# Fitting a two-helix minibinder to a mixed protein surface

How do you cover a patch of oily side chains while satisfying the charges and backbone groups around it? That is the problem facing a 64-residue minibinder on the UPF0102 protein IAB91_04435, from Bacteroidales.

The target sequence: MDGKAKKKTGKEGEDEACRFLIDKGHTILERNWRSGHLEIDIISMDMDGIHFVEVKTRRPPMQGNPEESVTAGKQRRIAAAAARYLATRQGRAIGDMECMFDIISIIITGDGDKTVRYYPAAYYPVFV

The starting binder: MMTIEEIIEKFAKMLAKLLIFLAAVFEEKKEKGGEEEAKRIARRALEQFERNFKREIEEAIAEQ

Structure prediction before any mutation:
């Protein structure tokens, strides 16, 4: 039950994040992009540039809201993932655009309501 | 507030990047038998782009 519910919650959260970003004027380029152990939840583009988006989803009953921040260790992994993405054939095509690292927090309540909080350019990891 | 000309210029630059990106997606997927996935990616991305462009233009027209 809990494992199946968490998988459904994660999928619902990512689907909602994509809908939210599209409504904000983004074009979704990648979902669940992986290279080795590196992963990025959503990669999108808008008039401001490329967004590497981390999606955090929670469903009650639980204490508090999803974390709105990303740990320093997670930031390094996402930065490494972004650098590797920008080195791919398709990533190089857009690699001269501004790059931003965003967070979307989603809470899905028991009655199905979704609260979305979007933190564009939430952190600036060191690229290397 | 952007003018209609500014919106067209920004979206033209974004479209150029999107097309180069899609060309790279097709080249990569062709080698791995993923052409149908590349078509889906292209259709979805172009539909999202078109929707966003139309919305920005229509809003600018309504304000001018």
């Amino acid at each position: 039950m809990d494992g199946k519910a968490k998988k459904k919650t994660g999928k619902e959260g990512e689907d909602e994040a994509c809908r939210f970003l599209i409504d904000k004027g983004h074009t979704i380029l990648e979902r669940n992009w992986r290279s080795g152990h590196l992963e990025i939840d959503i990669i999108s583009m808008d008039m401001d540039g490329i967004h590497f988006v981390e999606v955090k989803t929670r469903r009650p009953p639980m204490q508090g809201n999803p974390e709105e921040s990303v740990t320093a260790g997670k930031q390094r992994r996402i930065a490494a993932a972004a650098a590797r993405y920008l080195a791919t054939r398709q990533g190089r095509a857009i690699g001269d655009m501004e790059c931003m690292f965003d967070i979307i927090s989603i809470i899905i309540t028991g009655d199905g309501d979704k609260t979305v909080r979007y933190y564009p350019a939430a952190y600036y990891p060191v690229f290397v | 507030m952007m003018t209609i000309e500014e919106i067209i210029e920004k979206f033209a630059k974004m479209l150029a990047k999107l097309l180069i990106f899609l060309a790279a997606v097709f080249e990569e997927k062709k080698e791995k038998g993923g052409e149908e996935e590349a078509k889906r990616i292209a259709r979805r991305a172009l539909e999202q782009f078109e929707r966003n462009f139309k919305r920005e233009i229509e809003e600018a027209i309504a304000e001018q």

All structures and binding effects here are model predictions, so experiments might show something different. Each variant is compared with the reference, the best design so far. Target residues are labelled as such, and all others belong to the binder.

## The helix faces and the target's backbone

Ile20 rests on target Ala93, while Gln48 touches target Ile22 and Ile28, hydrogen bonding to the latter's backbone. Is Ile20→Tyr with Gln48→Leu worth synthesizing for tighter binding? Probably not, as predicted binding is about unchanged. Tyr20 grazes target Ala93, and Leu48 keeps only target Ile22, so the hydrogen bond seems dispensable in this pairing.

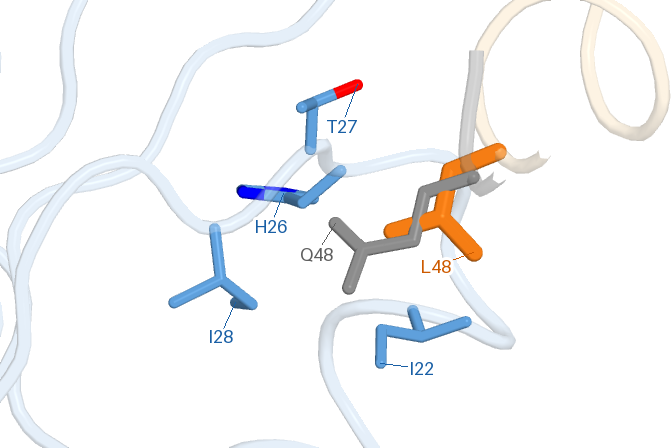
Gln48→Leu near target Ile22 and Ile28, with the old side chain gray, the new one orange and target residues blue. In every panel, a dashed line is a polar contact in that particular model; the text counts only contacts that most of the models share.

Phe21 sits against target Leu29, Gln90 and Ile94, and Glu56 has no steady partner. With Phe21→Tyr and Glu56→Asp, does the binder still hold on? Yes, about as well, the model predicts. Tyr21 keeps the ring's contacts and adds hydrogen bonds to target Glu30 and Tyr85, which may only repay the cost of shedding water. Asp56 brushes target Met47.

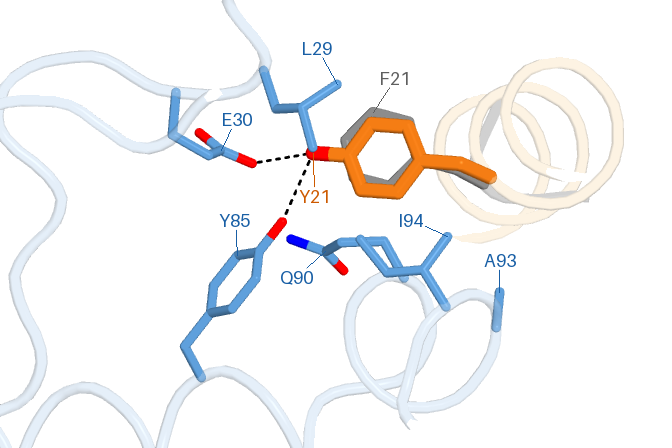
Phe21→Tyr among target Leu29, Glu30, Tyr85 and Gln90.

Asn52 hydrogen bonds to the backbone of target Gly25 and His26. Does Asn52→Leu cost anything? Yes, predicted binding drops, and the binder's placement becomes uncertain. Leucine is similar in size but lacks the amide, which probably explains the loss.

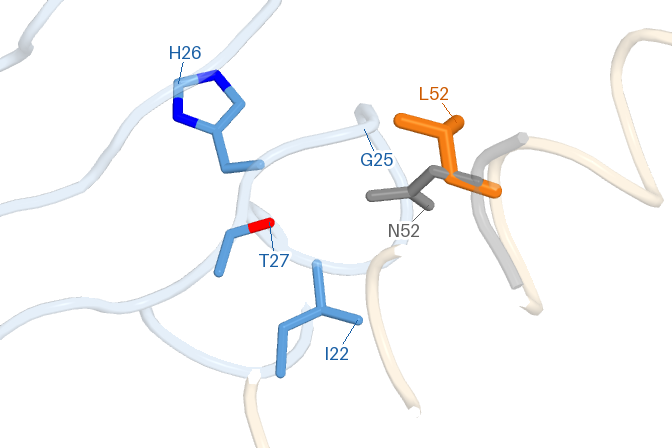
Asn52→Leu beside target Gly25 and His26.

Phe11 leans on target Met47, and Gln48 meets target Ile22 and Ile28. Is binding stronger or weaker with Phe11→Gly and Gln48→Lys? Much weaker, by prediction. No reliable bound arrangement emerges. Glycine may loosen the first helix, and lysine may sit poorly beside isoleucines, but their effects cannot be separated.

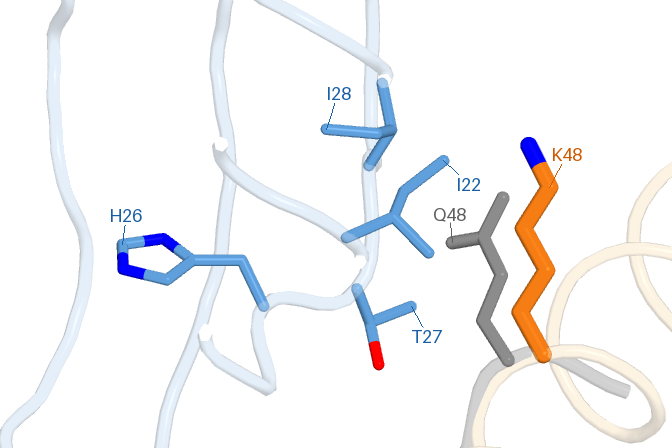
Gln48→Lys beside target Ile22 and Ile28.

## The charged rim and the nonpolar centre

Glu28 only skims target Arg89 and Gln90. Is Glu28→Asp good or bad for binding? Good, the model predicts, and this variant becomes the reference. The shorter acid skims the same residues, so the contacts do not explain the gain.

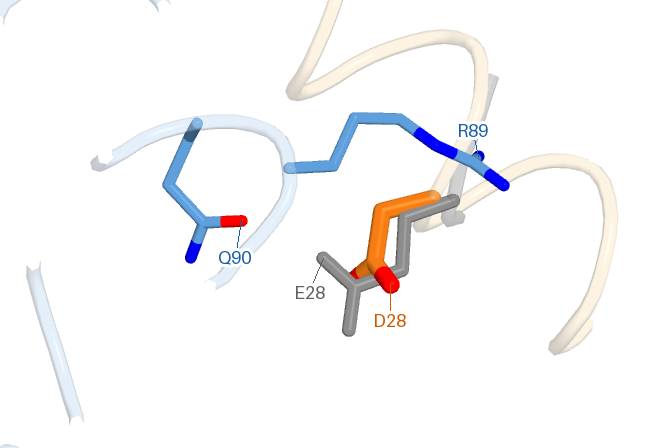
Glu28→Asp near target Arg89 and Gln90.

Arg51 forms a salt bridge with target Asp23. Is Arg51→Ser worth making for a tighter grip? Probably not, since computed binding stays about level, and the reference stands. Ser51 has no steady contact, suggesting that the bridge adds little, as is common where water competes for the charges.

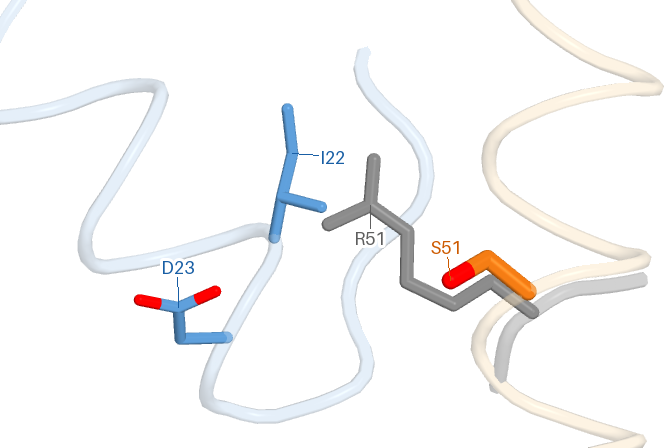
Arg51→Ser near target Ile22 and Asp23.

Met14 lies across target Met45, Asp46 and Met47, while Glu27 touches and hydrogen bonds to target Arg89. Does the binder hold on as well with Met14→Gly and Glu27→Tyr? No, its predicted hold is far poorer. The model cannot place it with confidence. Stripping away methionine's nonpolar surface is a plausible cause, though Tyr27 may contribute.

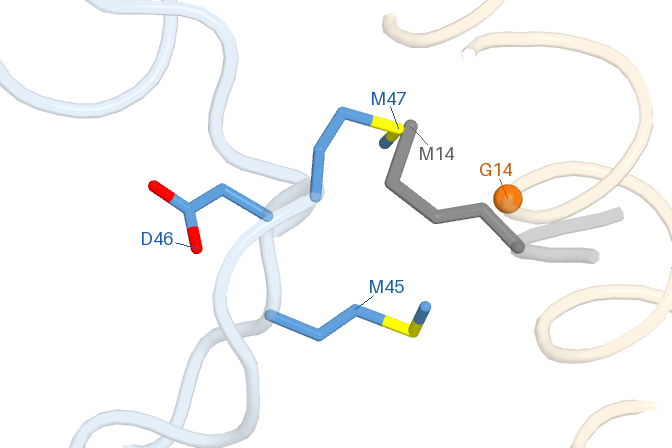
Met14→Gly beside target Met45, Asp46 and Met47.

Phe11 touches target Met47, Phe21 meets target Leu29, Gln90 and Ile94, and Asp28 grazes target Arg89 and Gln90. Do Phe11→Tyr, Phe21→Asn and Asp28→Gln cost us anything? Yes, a great deal of predicted binding. The bound geometry is uncertain, but a small polar amide seems a poor substitute for the ring at position 21.

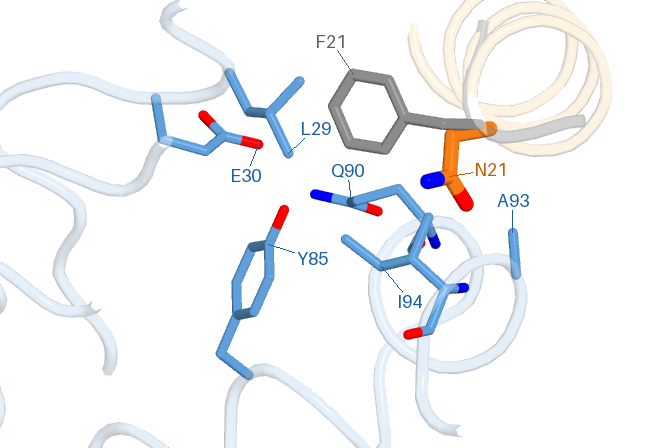
Phe21→Asn, overlaid on the reference's pose, near target Leu29, Gln90 and Ile94.

Asp28 lies at the edge of target Arg89 and Gln90, and Asn52 bonds to the backbone of target Gly25 and His26. Stronger or weaker with Asp28→Arg and Asn52→Val? Far weaker, in the model. Arg28 pairs with target Glu30 and contacts target Gln90, but Val52 merely rests on target Gly25. Salt bridges from Glu31 to target Arg89 and from Arg51 to target Asp23 also vanish. The missing backbone bonds are a likely factor, as with Leu52.

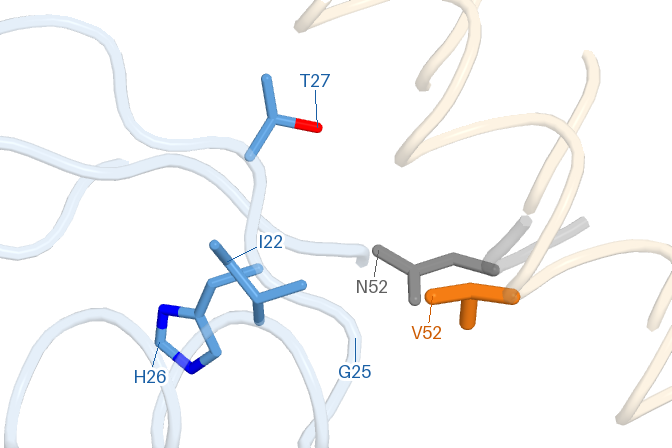
Asn52→Val beside target Gly25 and His26.

## The target's helix ends and adjoining loops

Phe11 contacts target Met47, Lys17 pairs with target Asp96 and touches target Met97, and Glu50 has no steady partner. Are Phe11→Lys, Lys17→Tyr and Glu50→Leu good or bad together? Very good for predicted binding, and all three enter the reference.

Tyr17 spreads over target Met45, Ile94, Asp96 and Met97, hydrogen bonding to the aspartate. Lys11 still touches target Met47, and Leu50 stays unengaged, while Leu18 loses target Met45 and Arg51 loses its bridge. A ring with a polar tip plausibly suits this mixed patch, although no variant isolates it.

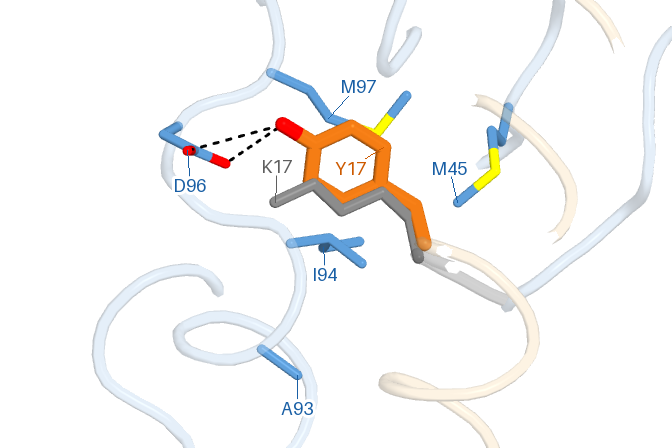
Lys17→Tyr among target Met45, Ile94, Asp96 and Met97.

Arg51 now just brushes target Ile22 and Asp23, while Arg55 hydrogen bonds to that aspartate's backbone. Does Arg51→Lys with Arg55→Asn merit synthesis? No, it is expected to bind worse. Neither replacement keeps a steady contact. Since position 51 tolerates serine earlier on, asparagine's shorter reach at 55 is the likelier cause.

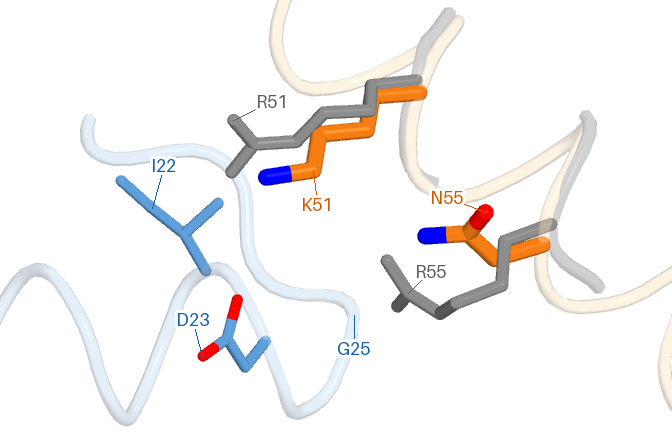
Arg51→Lys and Arg55→Asn near target Ile22, Asp23 and Gly25.

Ile20 rests on target Ala93, and Ile61 makes no lasting target contact. Does the grip survive Ile20→Gly and Ile61→Lys? Yes, it is predicted to improve, and both join the reference. Gly20 scarcely reaches target Ala93, Lys61 finds no partner, Tyr17 loses target Met45 and Phe21 loses target Ile94. These contacts leave the improvement unexplained.

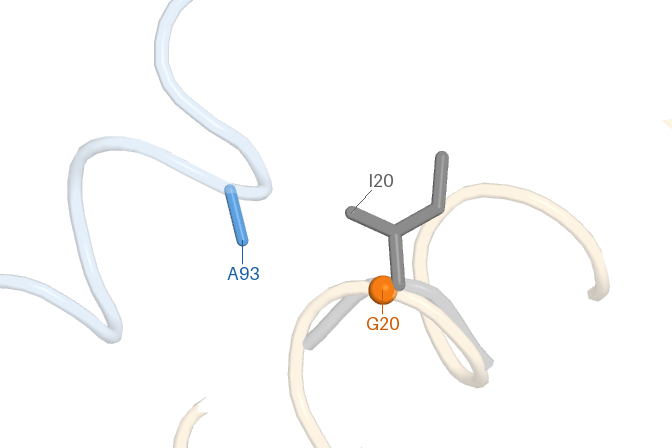
Ile20→Gly beside target Ala93.

## The central face and neighbouring strand

Phe21 touches target Leu29 and Gln90, Ala24 meets target Arg89 and Gln90, and Gln48 contacts target Ile22 and the target Ile28 backbone. Is there a price for Phe21→Leu, Ala24→Lys and Gln48→Glu? Yes, a steep one in predicted binding. No dependable placement is found. The lost ring, crowding at 24 or a charge facing backbone at 48 could each contribute.

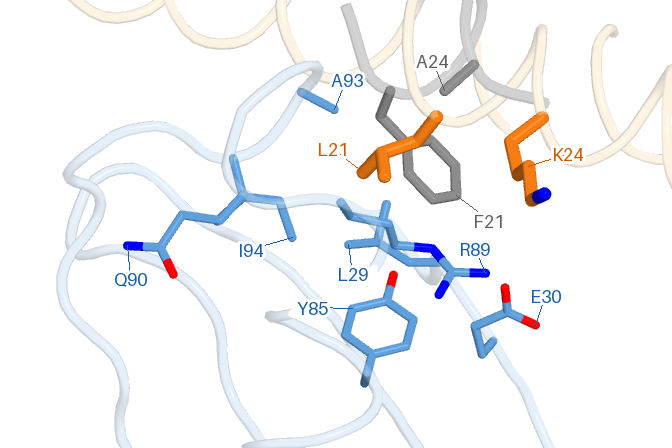
Phe21→Leu and Ala24→Lys near target Leu29, Arg89 and Gln90.

Tyr17 covers target Ile94, Asp96 and Met97, Glu27 pairs with target Arg89, and Arg55 bonds to the target Asp23 backbone. Do Tyr17→Val, Glu27→Tyr and Arg55→Tyr make binding stronger or weaker? Much weaker, the model says. Val17 touches target Met45, Ile94 and Met97 but misses the aspartate, and Tyr55 has no steady partner. Tyr27 still touches target Arg89, but the bridges from positions 27 and 31 disappear. These losses apparently outweigh new contacts from Asp28 to target Arg89 and Gln90, and from Phe21 to target Ile94.

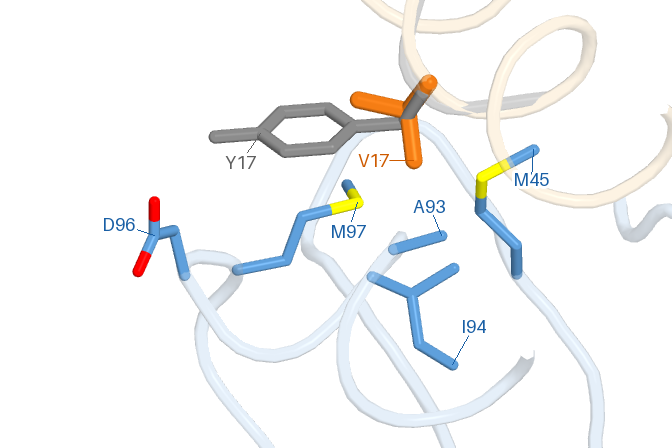
Tyr17→Val among target Met45, Ile94, Asp96 and Met97.

Phe21 lies against target Leu29 and Gln90, Ala45 grazes target Thr27, and Gln48 reaches target Ile22 and Ile28. Good or bad: Phe21→Glu, Ala45→Ser and Gln48→Met? Very bad for predicted binding, with no trustworthy bound structure. Putting a charge on the partly nonpolar patch at 21 is a reasonable suspect, though the other mutations may matter too.

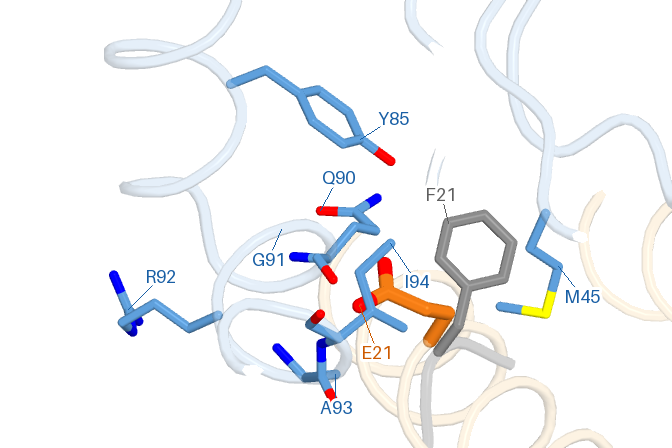
Phe21→Glu, overlaid on the reference's pose, near target Tyr85, Gln90 and Ile94.

Ala45 makes only glancing contact with target Thr27. Is Ala45→His worth synthesizing? No, it is predicted to bind worse. His45 presses on target Thr27 and bonds to the target Ile28 backbone, Phe21 regains target Ile94, and Asp28 pairs with target Arg89. However, Leu18 loses target Thr27, so the bulkier histidine may displace a better contact.

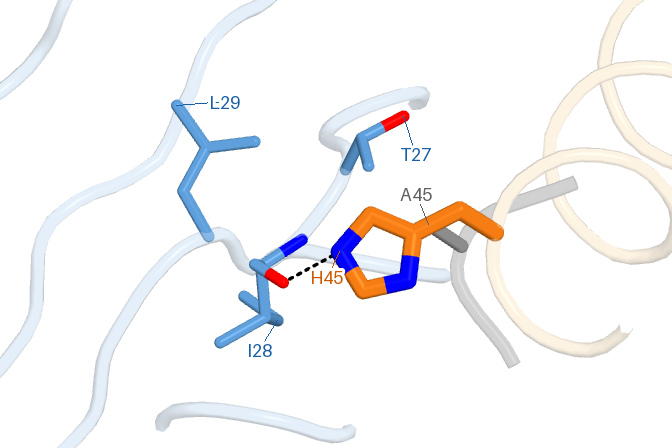
Ala45→His beside target Thr27, Ile28 and Leu29.

## The whole interface

The best design carries Phe11→Lys, Lys17→Tyr, Ile20→Gly, Glu28→Asp, Glu50→Leu and Ile61→Lys, and is predicted to bind far better than the start.

Its sequence: MMTIEEIIEKKAKMLAYLLGFLAAVFEDKKEKGGEEEAKRIARRALEQFLRNFKREIEEAKAEQ

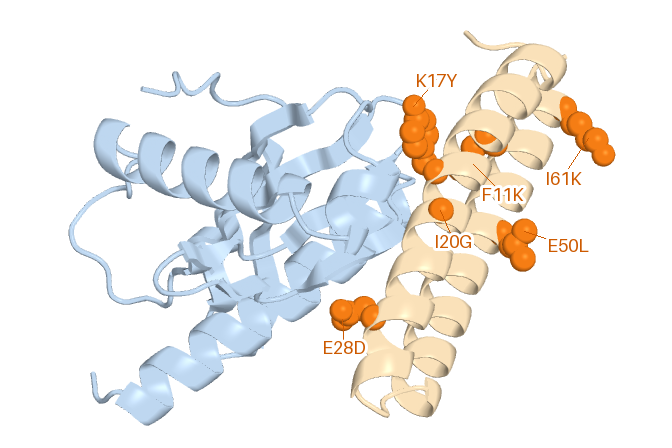
The final complex, with the target pale blue, the binder pale orange and side chains that differ from the start as orange spheres.

On the first helix, the predictions favor substantial nonpolar side chains: Met14 across target Met45 and Met47, Tyr17 over target Ile94, Asp96 and Met97, and an aromatic ring at 21 against target Leu29. Beyond these, they favor keeping Ala24 small and positions 27 and 31 acidic beside target Arg89. Most of these preferences are inferred from combined mutations.

On the second helix, they favor side chains that hydrogen bond to the target's backbone, especially Asn52 and probably Arg55. Positions 20 and 51 appear more forgiving. The predictions argue against a nonpolar residue at 52, histidine's bulk at 45, and combinations that remove Met14 or the ring at 21. Extra contacts alone do not ensure better predicted binding on this surface.